A nanobody against a YbaB/EbfC family protein

The target was a YbaB/EbfC family nucleoid-associated protein from Victivallis, possibly one domain of it: MSKAKDIQANLKKFKEEMPTMEFSASSAGNLVKVTVSGDFMVKGVEIAPDANLNAAELQEAVLFATNSALIAAKAAAQAKMTEVTGGLGMDLPGIF

The starting nanobody, numbered sequentially along its chain, was: QVQLVESGGGLVQAGGSLRLSCAASGRSIRINAWGWFRQAPGKEREFVAVVIDGAPFTDYAHSVKGRFTISRDNAKNTVYLQMNSLKPEDTAVYYCAVIAFVGGRLIDRYWGQGTQVTVSS

This is the structural model for those sequences.
């Protein structure tokens, strides 16, 4: 009884907290930085003001930083889910 | 394409240690994340550890925390899994996985062929 009730309360807290968490990653040389939330919304993209990148270089930097930030958010969400379920193996969609 | 070659598996007594390696190769490869997974006979593949590039993040499955350590050597495009205090329950095929892009534009997931780890009691 109490363990199931505790898990339900913790899952509610998880759902409330994850949108407030942020995860950032940067491309090489910190030329592009992307920030995402724990519920997987892209919150911002920052490009260095003096970055001298052609289109292909910019595309690569944005792809790299965005995916690194999303991977970090997915990993953190999975770790938090495991914590709140007491390790019962409730998995989020795979990181890989 | 990306090729992943795992090594370091084998037979070890309970309480022992092994170090797995996974080397990635490919023309113009850029790796976003390295992961280790394992699959025991009759079970589904499960997550073991992850390290992410461009962000300071590592994480582990609860069952291996404190015993396993993921690390990487970017100069060699290689990830490692140091496995200490091994238990028979760690017996599995261990897979390396990456999220990477090749040629600057297309990102995808790549998996190794696996290396067997057997822990005898």
């Amino acid at each position: 009884m109490s363990k199931a009730k505790d898990i339900q309360a913790n899952l509610k807290k998880f759902k409330e907290e994850m949108p407030t968490m942020e995860f950032s990653a940067s491309s090489a040389g910190n030329l592009v930085k992307v920030t995402v939330s724990g519920d997987f919304m892209v919150k911002g993209v920052e490009i260095a003001p003096d970055a001298n990148l052609n289109a292909a270089e910019l595309q690569e930097a944005v792809l790299f930083a965005t995916n690194s930030a999303l991977i970090a958010a997915k990993a953190a969400a999975q770790a938090k889910m495991t914590e709140v379920t007491g390790g019962l193996g409730m998995d989020l969609p795979g990181i890989f | 394409q990306v090729q992943l070659v795992e090594s370091g598996g084998g037979l070890v007594q309970a309480g022992g240690s092994l170090r797995l390696s996974c080397a990635a190769s490919g023309r113009s490869i850029r790796i976003n994340a390295w992961g280790w997974f394992r699959q025991a006979p009759g079970k589904e593949r499960e997550f073991v550890a992850v390290v992410i590039d461009g962000a300071p993040f590592t994480d582990y499955a609860h069952s291996v925390k404190g015993r396993f350590t993921i690390s990487r050597d970017n100069a060699k495009n290689t990830v490692y899994l140091q496995m200490n205090s091994l238990k028979p329950e760690d017996t599995a095929v261990y897979y390396c996985a990456v999220i990477a892009f090749v040629g600057g534009r297309l990102i995808d997931r790549y998996w190794g062929q696996g290396t067997q780890v057997t822990v005898s009691s």

Nothing was measured in a laboratory; every structure and outcome was computed by a prediction model.

The first round paired A55Q in CDR2 with G104Y in CDR3, and according to the model they probably lowered affinity sharply. The binder's A55 had rested against target A25, while G104 grazed target E60. Either larger side chain may have crowded the interface, but no reliable complex emerged to show which.

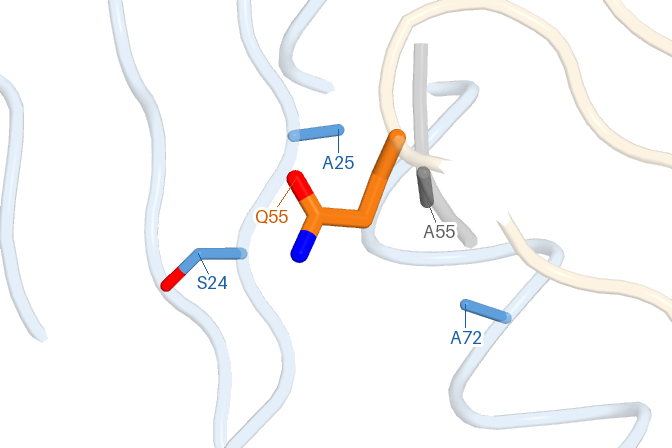
A55Q near target S24, A25 and A72, with the old side chain gray, the new one orange and target residues blue. These views use one predicted model apiece and draw its polar contacts as dashes; the text counts only contacts that most of the models share.

Round two combined I52V in CDR2 with I107P in CDR3, and predicted binding went up. Valine kept isoleucine's packing against target S68, I71 and A72. Proline only brushed target L63 and N67, where isoleucine had packed on N67. Proline may have stiffened the loop, though the contacts did not explain the gain or single out either replacement. Both were carried forward.

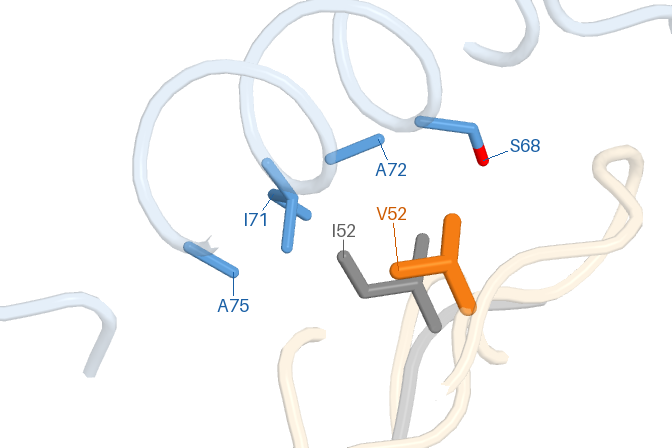
I52V beside target S68, I71, A72 and A75.

In round three, F57Y in CDR2 left the nanobody predicted to bind about as well as before. Tyrosine preserved the ring's packing on target A72, A75 and A76 and added hydrogen bonds to the backbone of the last two. These may merely have repaid the cost of taking a hydroxyl out of water. F57 stayed.

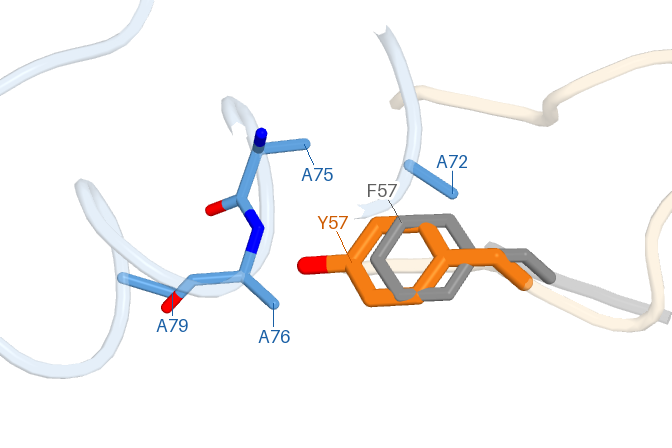
F57Y beside target A72, A75, A76 and A79.

Round four brought R30Y in CDR1 and D59T in CDR2, and the variant's predicted affinity sank far below the best design so far. Arginine had formed a salt bridge with target E60 and leaned on target F64; aspartate had only skimmed target A75 and A79. The model could not place this variant with confidence, leaving the cause unresolved.

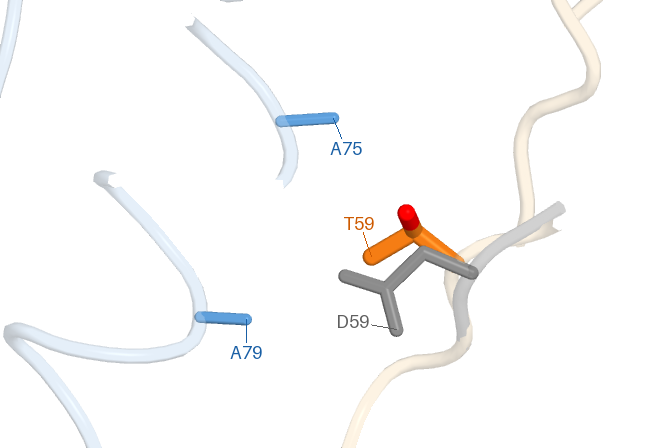
D59T near target A75 and A79, overlaid on the earlier design's pose.

Round five joined R30H and A33I in CDR1, which by the model's estimate greatly reduced affinity. No dependable binding arrangement was found. Histidine is shorter than arginine and mostly uncharged, a poor partner for target E60. Alanine had nestled against target I71 and F96, where branched isoleucine may have lacked room. Either could have been responsible.

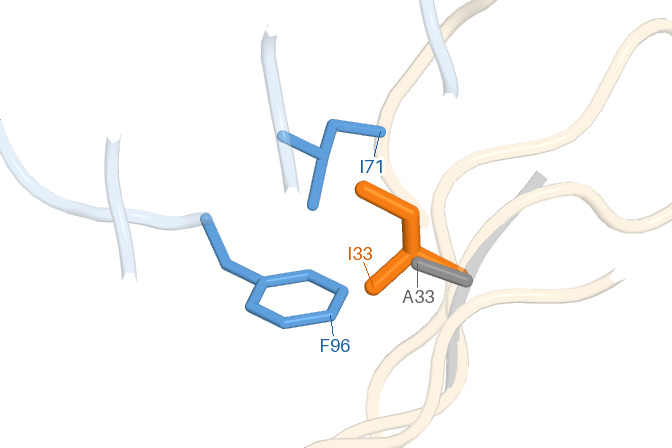
A33I near target I71 and F96, overlaid on the earlier design's pose.

With D53N in CDR2 and V98P in CDR3, predicted binding fell steeply in round six. Aspartate had lain against target F64, its backbone hydrogen-bonded to target S68, while valine made marginal contact with target F96. Asparagine is close to aspartate in shape, whereas proline removes a backbone hydrogen-bond donor and could have distorted the base of CDR3. Without a credible complex, this remained conjecture.

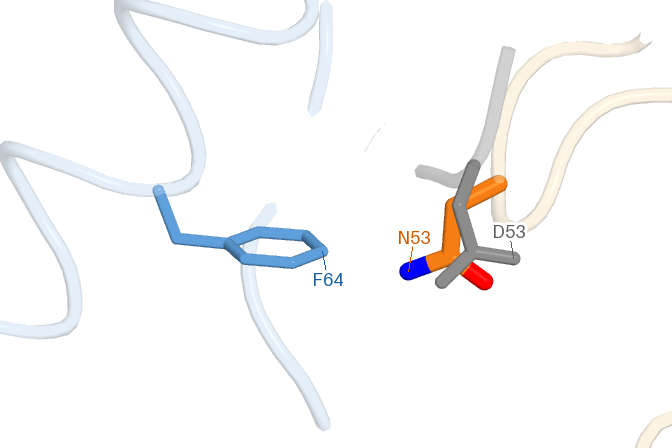
D53N near target F64, overlaid on the earlier design's pose.

Round seven's F101M in CDR3 made the nanobody a better predicted binder. Both residues packed against target L63 and F64, so the partners were unchanged. A flexible chain may have settled against this helix more easily than a rigid ring. M101 joined the best design so far.

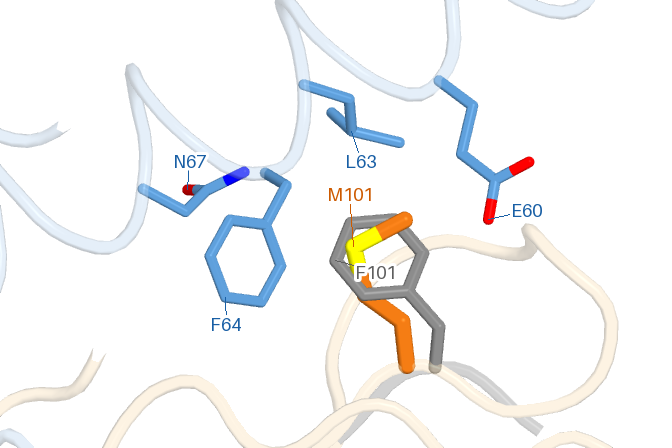
F101M among target E60, L63, F64 and N67.

In round eight, the D53G variant's predicted affinity stayed about level with the best design so far. Glycine gave up the packing on target F64 but retained the backbone hydrogen bond to target S68, suggesting that the aspartate side chain contributed little. The replacement was not adopted.

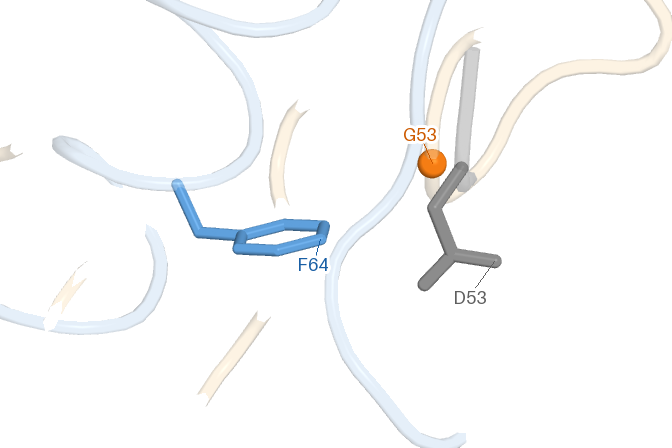
D53G near target F64.

Round nine introduced A33L and G35L in CDR1, and the model indicated a large drop in affinity. Alanine had packed on target I71, and glycine lay just within reach of target F96. The variant could not be positioned reliably. Both enlargements of A33 had now fared badly, consistent with a tight space, although each came with another replacement.

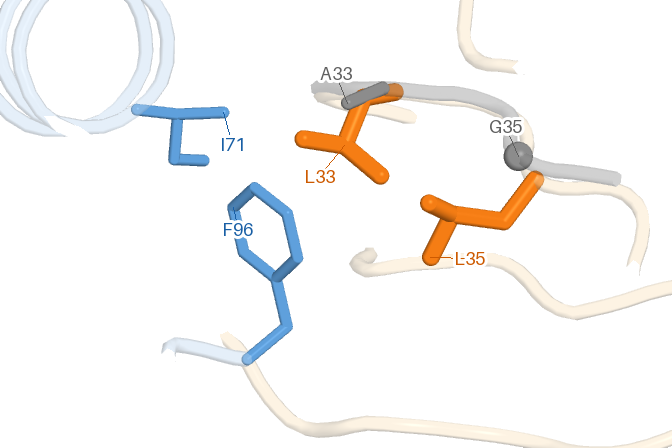
A33L and G35L near target I71 and F96.

With V98I in CDR3, predicted binding held steady in round ten. Both side chains made only glancing contact with target F96, so the extra carbon apparently found nothing useful to cover. Valine remained.

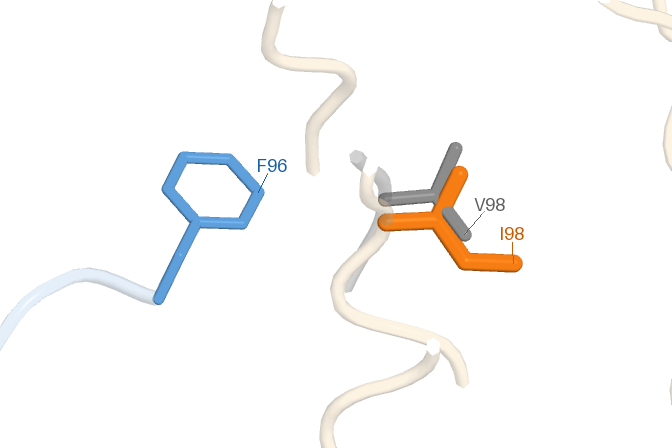
V98I near target F96.

Round eleven combined R30S with F57Y, and the nanobody was expected to bind much as before. Serine still touched target F64 but lost the salt bridge to target E60, while tyrosine again hydrogen-bonded to the backbone of target A75 and A76. Since F57Y alone had been neutral, the bridge appeared dispensable, and its loss alone seemed unlikely to explain rounds four and five. Neither replacement was kept.

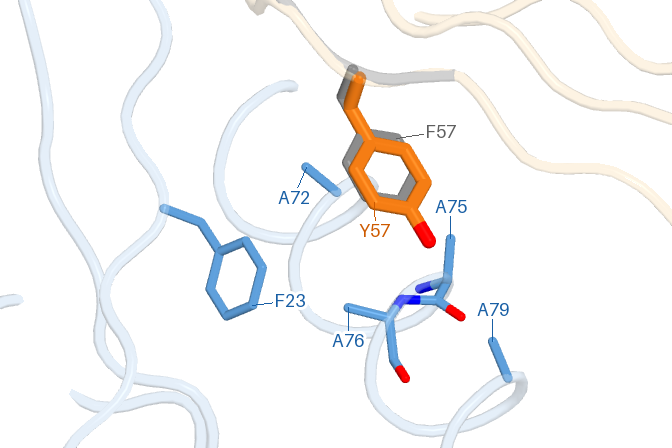
F57Y with target F23, A72, A75, A76 and A79.

In round twelve, W34E in CDR1 took predicted affinity below the best design so far. Both residues scarcely reached target F96, so the contacts offered no explanation. Exchanging a large aromatic group for a charge may have unsettled the nanobody's own packing beneath its loops.

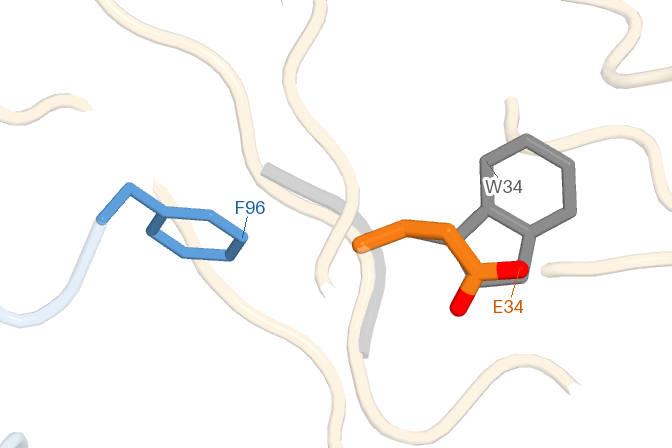
W34E near target F96.

According to the model, round thirteen's L106G in CDR3 probably raised affinity. Leucine had packed on target L63, whereas glycine only brushed L63 and N67. Reduced contact did not account for the gain, but glycine's backbone freedom may have eased the turn next to the binder's P107. G106 was carried forward.

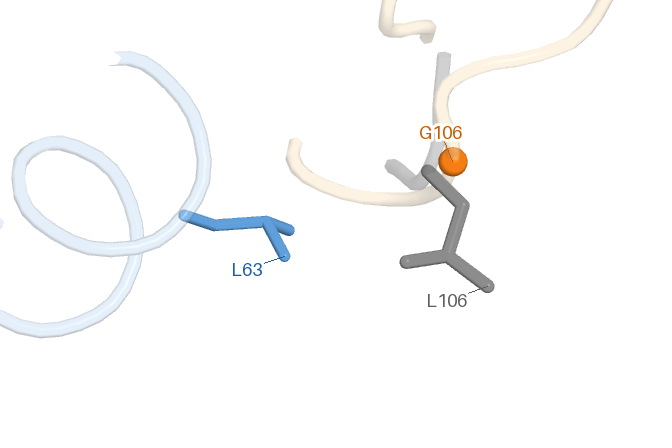
L106G near target L63.

With G54P in CDR2, predicted binding went down in round fourteen. Glycine had made a backbone-to-backbone hydrogen bond with S26 on a target strand. Proline, which has no amide hydrogen, lost that bond and packed against target S26 and F64 instead. The binder's V52 gained contact with target I71, but its A33, D53 and F57 lost contact with target I71, F64 and A72, respectively. The restricted backbone seemed to have shifted the surrounding fit.

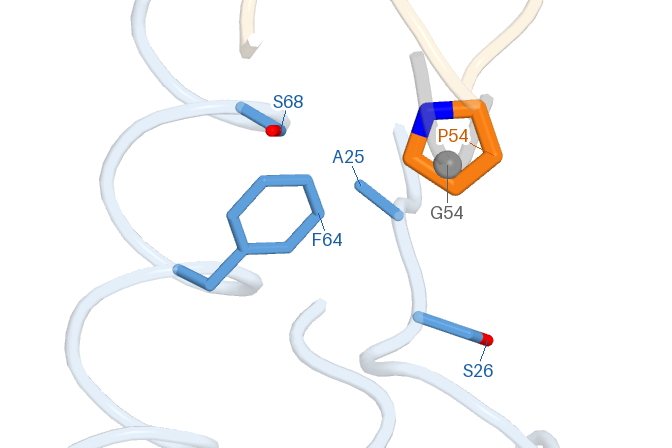
G54P among target A25, S26, F64 and S68.

Round fifteen's R109F in CDR3 made the nanobody a weaker predicted binder. Arginine had sat near the like charge of target K74, but it also hydrogen-bonded to the backbone of target G94 and packed on target F96. Phenylalanine removed the charge and packed on target I95 and F96, at the expense of the hydrogen bond. That bond plausibly mattered more than the repulsion.

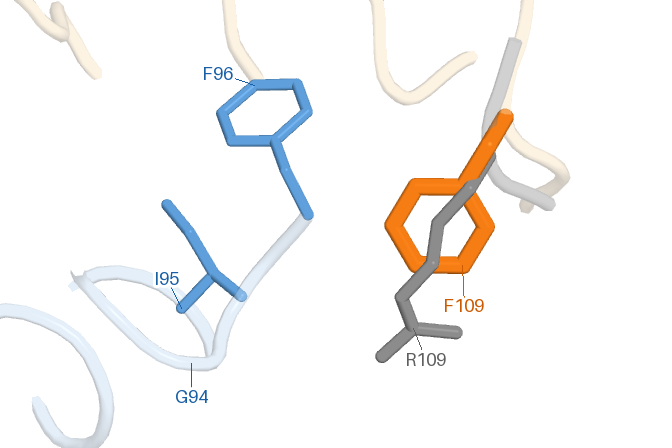
R109F beside target G94, I95 and F96.

In round sixteen, the M101K variant's predicted affinity roughly matched the best design so far. Lysine kept the packing on target L63, gave up target F64 and formed a salt bridge with target E60, while the binder's R30 lost its own bridge to E60. One ion pair had apparently substituted for another, and methionine was retained.

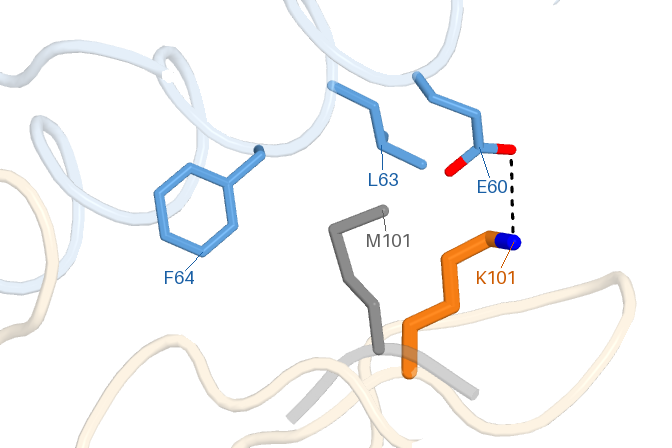
M101K beside target E60, L63 and F64.

The best design overall carried I52V, F101M, L106G and I107P. It had a confidently modelled interface and was predicted to bind far better than the starting nanobody.

Its sequence was: QVQLVESGGGLVQAGGSLRLSCAASGRSIRINAWGWFRQAPGKEREFVAVVVDGAPFTDYAHSVKGRFTISRDNAKNTVYLQMNSLKPEDTAVYYCAVIAMVGGRGPDRYWGQGTQVTVSS

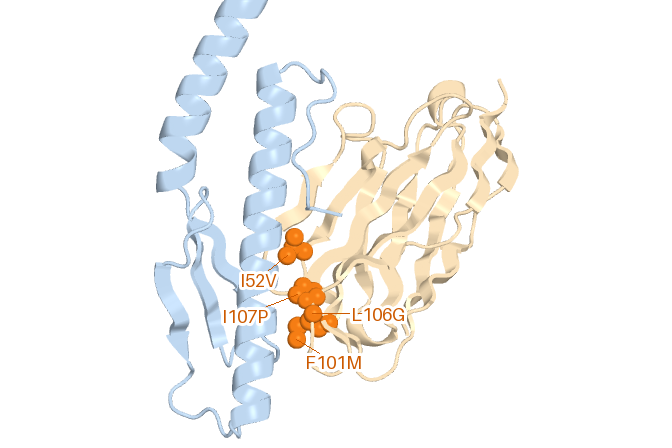
The final complex, with the target pale blue, the binder pale orange and side chains that differ from the start as orange spheres.

The predictions favored a binder that covered the target's helical face with modest, largely nonpolar side chains. Binder M101 met target L63 and F64, binder A33 and I99 met target I71, and binder V52 met target S68 and A72. An aromatic ring at binder position 57, phenylalanine or tyrosine, suited target A72, A75 and A76. Target F96, in a loop, was surrounded by binder F37, V50, A97, I99, R109 and W111.

The favored polar contacts often involved backbone: binder N32 with target F64 and S68, binder G54 with target S26, and binder R109 with target G94. A salt bridge to target E60 appeared optional. In the binder's CDR3, the model preferred glycine at 106 and accommodated proline at 107. It disfavored proline at 54, glutamate at 34 and phenylalanine at 109. More tentatively, because they were tested only in pairs, it argued against bulk at binder positions 33, 35, 55 and 104, aromatic rings at 30 and proline at 98.